Mutations in a minibinder against the KEOPS Pcc1-like subunit

The binder covers a mostly helical surface of the KEOPS complex Pcc1-like subunit, where small and aliphatic side chains lie beside a rim of arginines and glutamates. All structures and outcomes here are computed, and statements about binding reflect modelled interface quality that no experiment has checked.

Target sequence: MPTFVHETTLAFSYSDSDRARIVGRSVRQEMGEIRGDRSTATVARDGETVTVTVGAADLVALRAGLNTWLSLVDVAERTAGCAGRATDSG

Starting binder, 94 residues: LGLQALPLLVENLKELILSPKPPSHKPLQKMVKKARKAAMAGADGSSEDVLKMKKMANDLFDAMESAKTLDEVLEILNGFDVKKYRKIRRRAFR

The two are predicted to dock like this:
């Protein structure tokens, strides 16, 4: 995050910590691997909540990064058979 | 995302199998089929790298759908060369 001026944190809450762990670890595997873009992301979990913080050099890159990571979380949720609640705090 | 999400799908399935309350075989097969649909969605490119990704994905899912047990599915997932796949993906979607 200190390498970029624009950032947004997405929070995804689940019914239990096992679901949050599955989604969080799945998404976290791609942290640092989806690069070559003008954005970066970090993934963390606290209990039943997974947070994804996307940072970018400009707003276009931020929007593209947010769309990418929302899609990754959606795929992880659908495959794991769970639904999360997303909130935006950035 | 389609084929770009395959490494995430591999980890997702591993975590499901290794969870304290793993799915039984039949529910796991439903999740494998859902993962396949997600990976193959929009996979209509014809570049050499995209075709390699499609082959690796199809081979993986064919094996998992033929498996008879959770342990067999886990072995197949553990054998998937994620590093090679990511290298090809980086080239295809740079």
């Amino acid at each position: 995050m200190p390498t970029f001026v624009h950032e947004t944190t997405l929070a995804f809450s689940y019914s239990d910590s096992d679901r949050a762990r599955i989604v969080g670890r799945s998404v976290r595997q791609e942290m640092g691997e989806i690069r070559g873009d003008r954005s970066t992301a970090t993934v963390a979990r606290d209990g039943e909540t997974v947070t994804v913080t996307v940072g970018a050099a400009d707003l276009v890159a931020l929007r593209a990064g947010l769309n990418t990571w929302l899609s990754l979380v959606d795929v992880a949720e659908r495959t794991a058979g769970c639904a999360g609640r997303a909130t935006d705090s950035g | 995302l389609g084929l770009q999400a395959l490494p995430l799908l591999v980890e997702n399935l591993k975590e499901l199998i290794l969870s304290p309350k793993p799915p039984s075989h039949k529910p796991l097969q439903k999740m494998v089929k859902k993962a396949r649909k997600a990976a193959m969605a929009g996979a209509d490119g014809s570049s050499e790298d995209v075709l390699k990704m499609k082959k690796m994905a199809n081979d993986l899912f064919d094996a998992m759908e033929s498996a008879k047990t959770l342990d067999e599915v886990l072995e197949i997932l553990n054998g998937f060369d994620v590093k090679k796949y990511r290298k090809i993906r980086r080239r295809a979607f740079r």

Binder helix 1 lies across target Ile22, Ser26, Val75 and Thr79, while arginines on helix 5 reach target Glu30 and Glu33. Each round mutates the incumbent, the best binder so far, and is judged against it.

Round 1. Leu9→Asn sharply reduces predicted binding. The leucine, on helix 1, rests against target Val75 and Thr79, whereas the variant cannot be placed reliably on the target. A polar amide is probably a poor substitute for that hydrophobic contact, and the starting design stays.

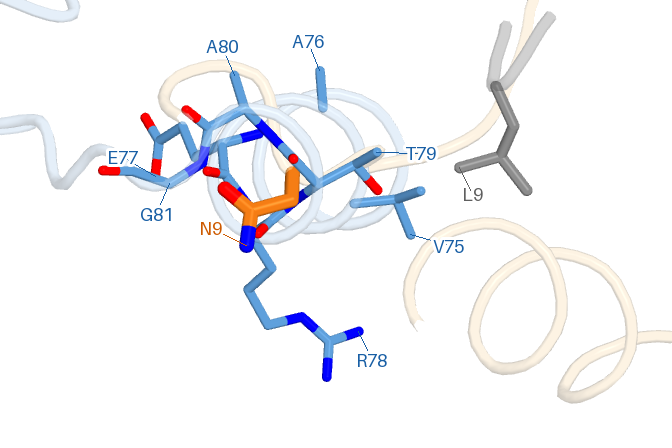
Leu9→Asn is overlaid on the earlier pose near target Val75 and Thr79, with the old side chain gray, the new one orange and target residues blue. Each close-up shows one of several predicted models, with close polar atoms joined by dashes; the text follows the consensus of the predictions, so the two can differ.

Round 2. With Leu8→Phe + Gly45→Asp, predicted binding is greatly reduced. Binder Leu8 nestles among target Ser26, Val27, Leu72, Val75 and Ala76, while binder Gly45 sits in a loop without lasting target contact. No dependable complex emerges. The larger ring may fit badly, but the two mutations are not separated, and both are dropped.

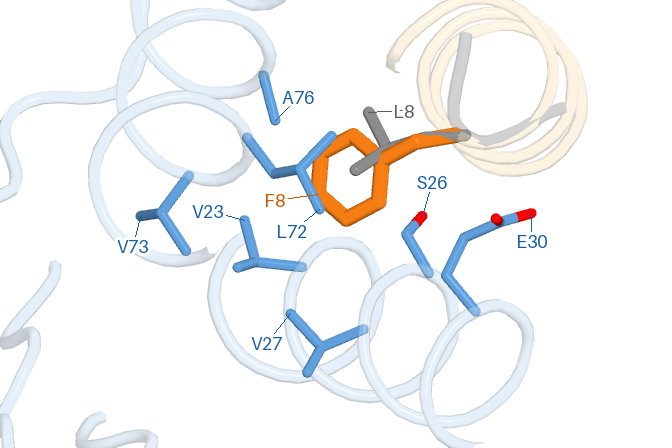
Leu8→Phe is shown among target Ser26, Val27, Leu72 and Ala76.

Round 3. Asn12→Val improves predicted binding by a wide margin. On helix 1, the asparagine side chain hydrogen-bonds to target Ser26 and to the backbone of target Ala76 and Ala80. Valine gives up those bonds, keeps the backbone hydrogen bond to Ser26, and packs against Ala76, Thr79 and Ala80. This methyl-rich patch probably suits a compact hydrophobe better than an amide, which must shed water to be buried. The variant becomes the incumbent.

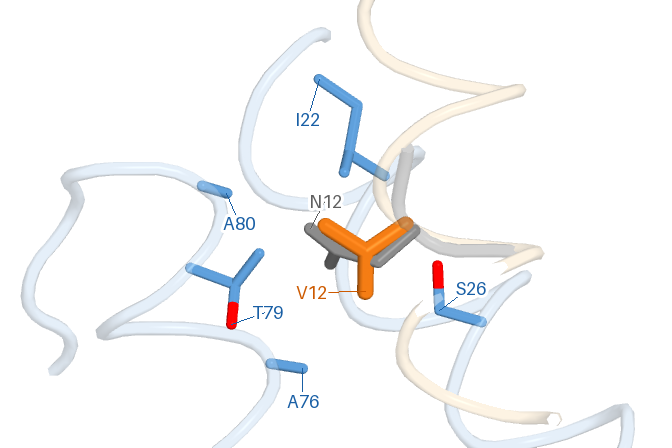
Asn12→Val faces target Ser26, Ala76, Thr79 and Ala80.

Round 4. Pro27→Asn leaves predicted binding essentially unchanged. Neither residue holds a contact with the target from this helix 2 position, so the incumbent keeps its proline.

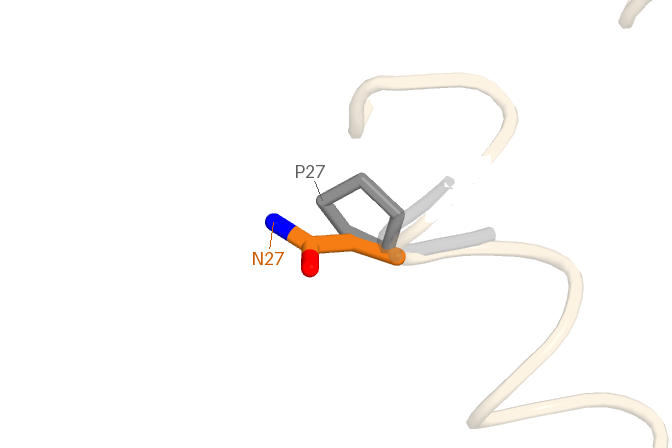
Pro27→Asn appears with no target residue near enough to draw.

Round 5. Glu11→Thr + Glu15→Thr + Arg86→Tyr reduces predicted binding. Binder Thr11 gains a hydrogen bond to target Gln29, but Thr15 loses the glutamate's salt bridges to target Arg21 and Arg25. On helix 5, Tyr86 replaces the salt bridge to target Glu30 with a hydrogen bond. The new neutral contacts may not repay the lost charge pairs, and the set is discarded.

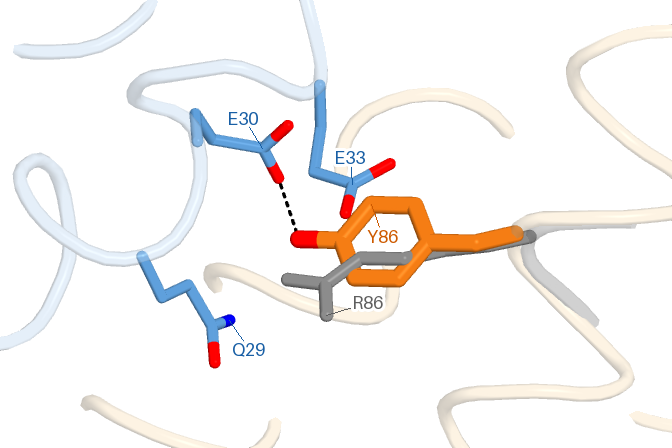
Arg86→Tyr lies beside target Gln29, Glu30 and Glu33.

Round 6. After Val12→Tyr + Leu16→Arg, predicted binding is much reduced. In the incumbent, Val12 covers the target's alanine patch and Leu16 touches target Ile22 and Ala80. The variant finds no convincing binding pose. A bulky ring, a charge on a nonpolar surface, or both could be responsible, and neither mutation is kept.

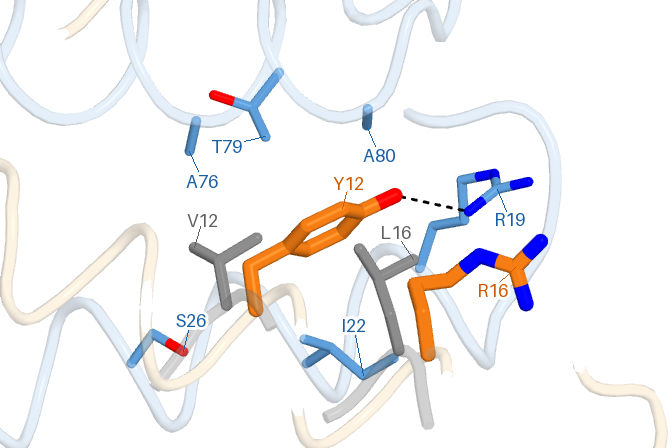
Val12→Tyr + Leu16→Arg is drawn with target Ile22, Ser26, Ala76 and Ala80.

Round 7. Met31→Ala + Ala38→Ile improves predicted binding. Both sit on helix 2. Binder Met31 only grazes target Thr79 and Ala80, whereas Ala31 settles against target Cys82 and Ala83. Binder Ile38 reaches target Val75, which the alanine does not. Binder Leu16, Pro23 and Pro27 also gain contact with target Ala83, though Leu8 loses target Ala76. Shrinking one side chain and enlarging the other may seat helix 2 more snugly. The pair carries forward.

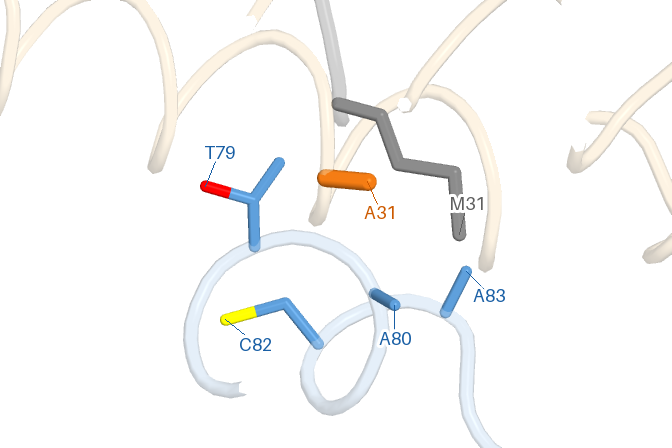
Met31→Ala sits next to target Thr79, Ala80, Cys82 and Ala83.

Round 8. For Leu8→Phe + Glu11→Arg + Arg86→Gly, predicted binding is strongly reduced. Binder Phe8 adds contacts with target Glu30 and Ala76, and Arg11 keeps the glutamate's neighbours. Binder Gly86, however, loses the arginine's hold on target Gln29, Glu30 and Glu33, and Val12 loses its backbone bond to target Ser26. A missing helix 5 anchor or a nudged helix 1 could explain the result. The incumbent stands.

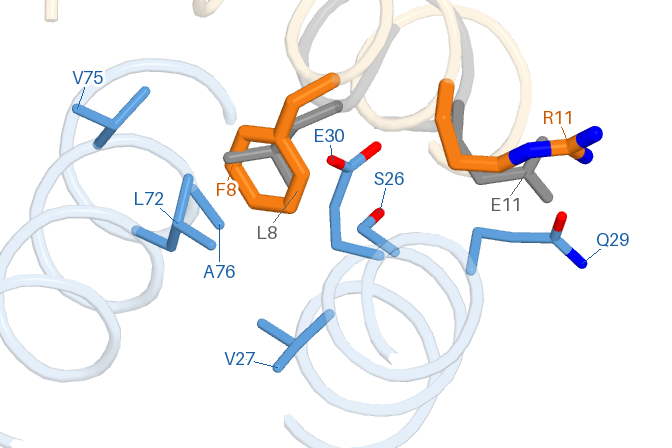
Leu8→Phe + Glu11→Arg is shown with target Ser26, Gln29, Glu30 and Leu72.

Round 9. Val12→Ile + Arg86→Lys + Arg89→Gln brings a large reduction in predicted binding. Binder Ile12 picks up target Val75 but loses target Ala80 and the bond to Ser26. Binder Lys86 only brushes target Glu30 and Glu33, Gln89 lets go of Glu30, and even the unmutated Arg90 loses its bridge to Glu33. Losing the helix 5 salt bridges is a plausible cause, though the extra bulk at position 12 may contribute. The set is dropped.

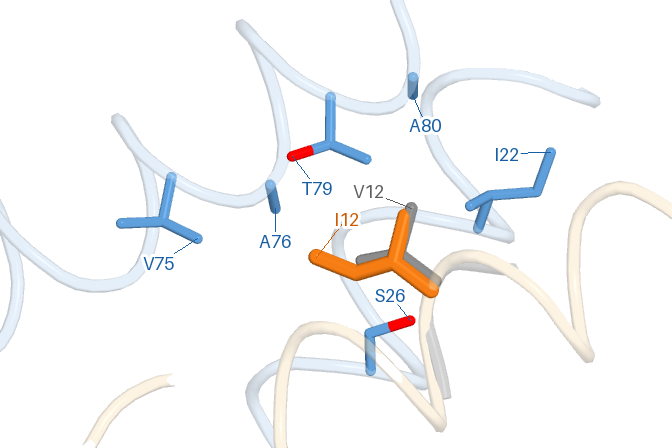
Val12→Ile is seen near target Ser26, Val75, Ala76 and Thr79.

Round 10. With Pro22→Lys + Pro27→Asn + Lys34→Met, predicted binding is improved. Binder loop position 22 stays off the target, and position 27 touches target Ala83 either way. Binder Lys34 sits close to the likewise positive target Arg78, and methionine removes that pairing while still touching target Cys82. Elsewhere, binder Ala31 gains target Thr79, and binder Glu15 loses its bridge to target Arg21. Relief of repulsion is a reasonable explanation, though it is not tested alone. All three mutations enter the incumbent.

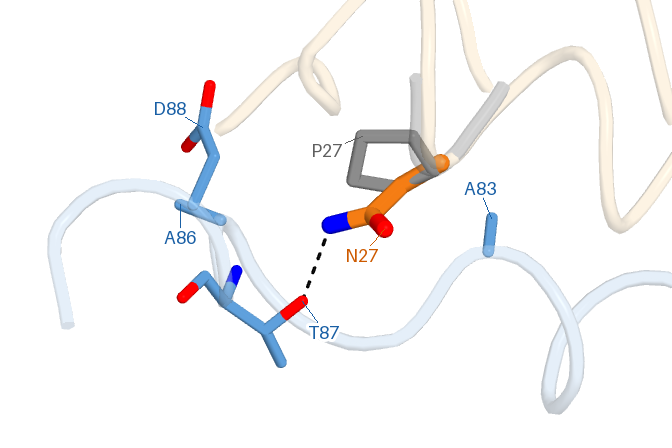
Pro27→Asn is drawn near target Ala83, Ala86, Thr87 and Asp88.

Round 11. Ala35→His greatly reduces predicted binding. The helix 2 alanine scarcely meets target Thr79, while histidine packs and hydrogen-bonds there. Meanwhile, binder Leu9 loses Thr79, and Val12 loses target Ala80 and its backbone bond to Ser26. The ring seems to make its contact at the expense of helix 1, so alanine stays.

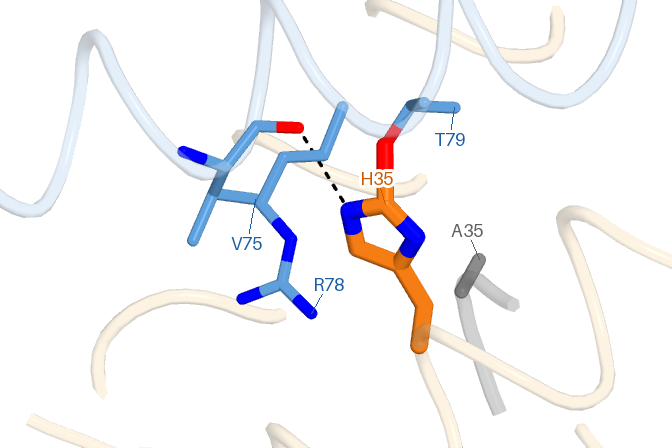
Ala35→His faces target Val75, Arg78 and Thr79.

Round 12. Val12→Asn + Met34→Lys, a return to two starting residues, leaves predicted binding sharply reduced. Binder Asn12 again trades packing for hydrogen bonds at target Ala76 and Ala80, and Lys34 again approaches target Arg78. This agrees with rounds 3 and 10 without showing each position's share. Valine and methionine remain.

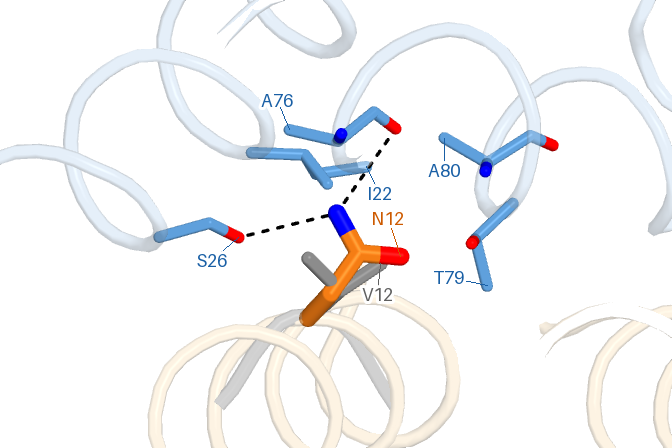
Val12→Asn lies among target Ser26, Ala76, Thr79 and Ala80.

Round 13. Leu16→Tyr reduces predicted binding. The leucine spans target Ile22, Ala80 and Ala83, but tyrosine merely skims Ile22. Binder Pro23 and Asn27 also lose Ala83, although binder Glu15 regains its bridge to target Arg21. The ring is probably too large or rigid for this spot, and leucine is retained.

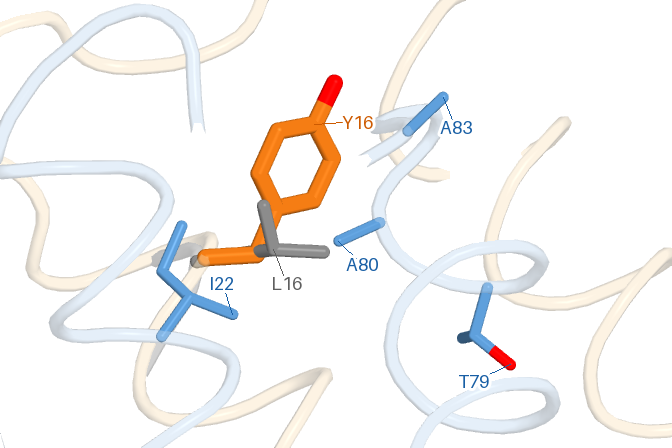
Leu16→Tyr is shown beside target Ile22, Ala80 and Ala83.

Round 14. Under Leu16→Met + Arg90→Glu + Arg94→Lys, predicted binding is reduced. Binder Met16 keeps the leucine's partners, and position 94 engages the target in neither form. Binder Glu90 forfeits the salt bridge to target Glu33, which makes the charge reversal the likeliest cause, though not an isolated one. The incumbent holds.

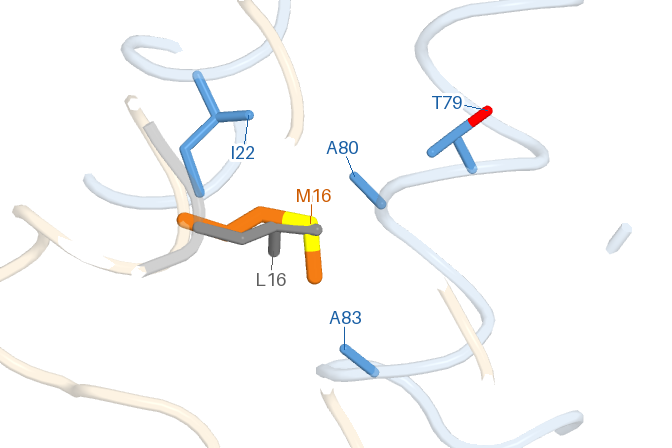
Leu16→Met is drawn with target Ile22, Thr79, Ala80 and Ala83.

Round 15. Leu9→Trp + Ser24→Asn + Asn27→Leu reduces predicted binding severely. Binder Trp9 still touches target Val75 and Thr79 and adds a hydrogen bond to the latter. Binder Asn24 loses a faint contact with target Asp88, and Leu27 stays on target Ala83. Nearby, binder Val12, Ala31 and Ile38 lose target Ala80, Thr79 and Val75, respectively, suggesting that the indole crowds its neighbours. None of the mutations is kept.

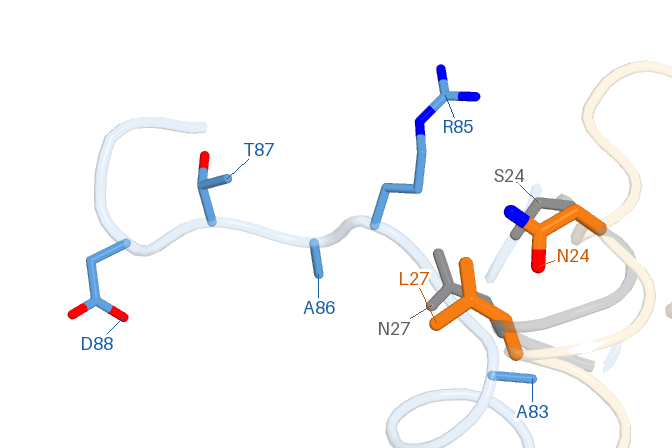
Ser24→Asn + Asn27→Leu appears near target Ala83, Thr87 and Asp88.

Round 16. With Leu1→Ile + Pro20→Glu + Met34→Val, predicted binding is reduced. At the binder's N-terminus, Ile1 keeps target Leu72 but loses Ser71. Binder loop position 20 remains marginal near target Asp18, and Val34 still touches target Cys82. Binder Leu16 and Lys30 lose target Ile22 and Cys82, respectively. These scattered changes point to no single cause, and the incumbent stays.

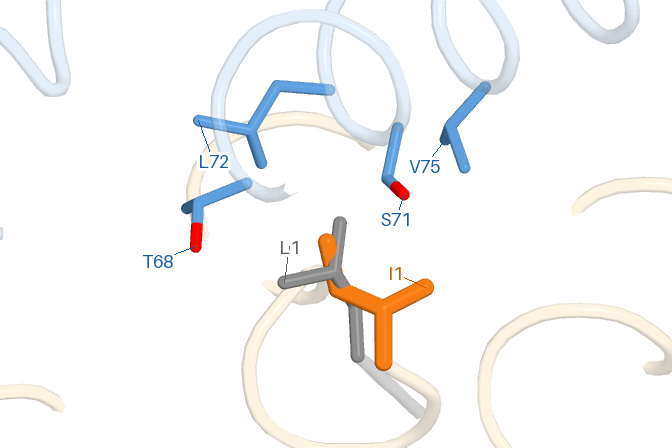
Leu1→Ile sits by target Thr68, Ser71, Leu72 and Val75.

The best design is the round 10 variant, whose predicted binding is greatly improved over the start and whose interface is modelled with confidence. It carries Asn12→Val + Pro22→Lys + Pro27→Asn + Met31→Ala + Lys34→Met + Ala38→Ile.

Final binder: LGLQALPLLVEVLKELILSPKKPSHKNLQKAVKMARKIAMAGADGSSEDVLKMKKMANDLFDAMESAKTLDEVLEILNGFDVKKYRKIRRRAFR

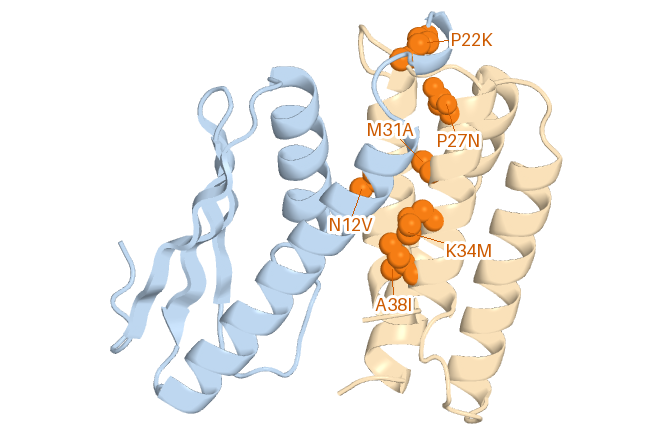
The final complex shows the target in pale blue and the binder in pale orange, with side chains that differ from the start as orange spheres.

Against this target, the predictions favor an aliphatic stripe on binder helix 1, with Leu8, Leu9, Val12 and Leu16 covering the surface around target Ile22, Leu72, Val75, Thr79 and Ala80. Single mutations support the choices at positions 9, 12 and 16. On helix 2, they favor small residues at 31 and 35, a longer hydrophobe at 38, and an uncharged methionine at 34, where lysine would meet target Arg78. Of these, only position 35 is tested alone.

At the rim, the combined mutations suggest keeping complementary charges: binder Glu15 against target Arg25, and binder Arg86, Arg89 and Arg90 against target Glu30 and Glu33. The predictions disfavor asparagine at binder positions 9 and 12, and every variant with an aromatic ring at 8, 9, 12, 16 or 35 fares worse, even when the ring adds a contact or hydrogen bond of its own.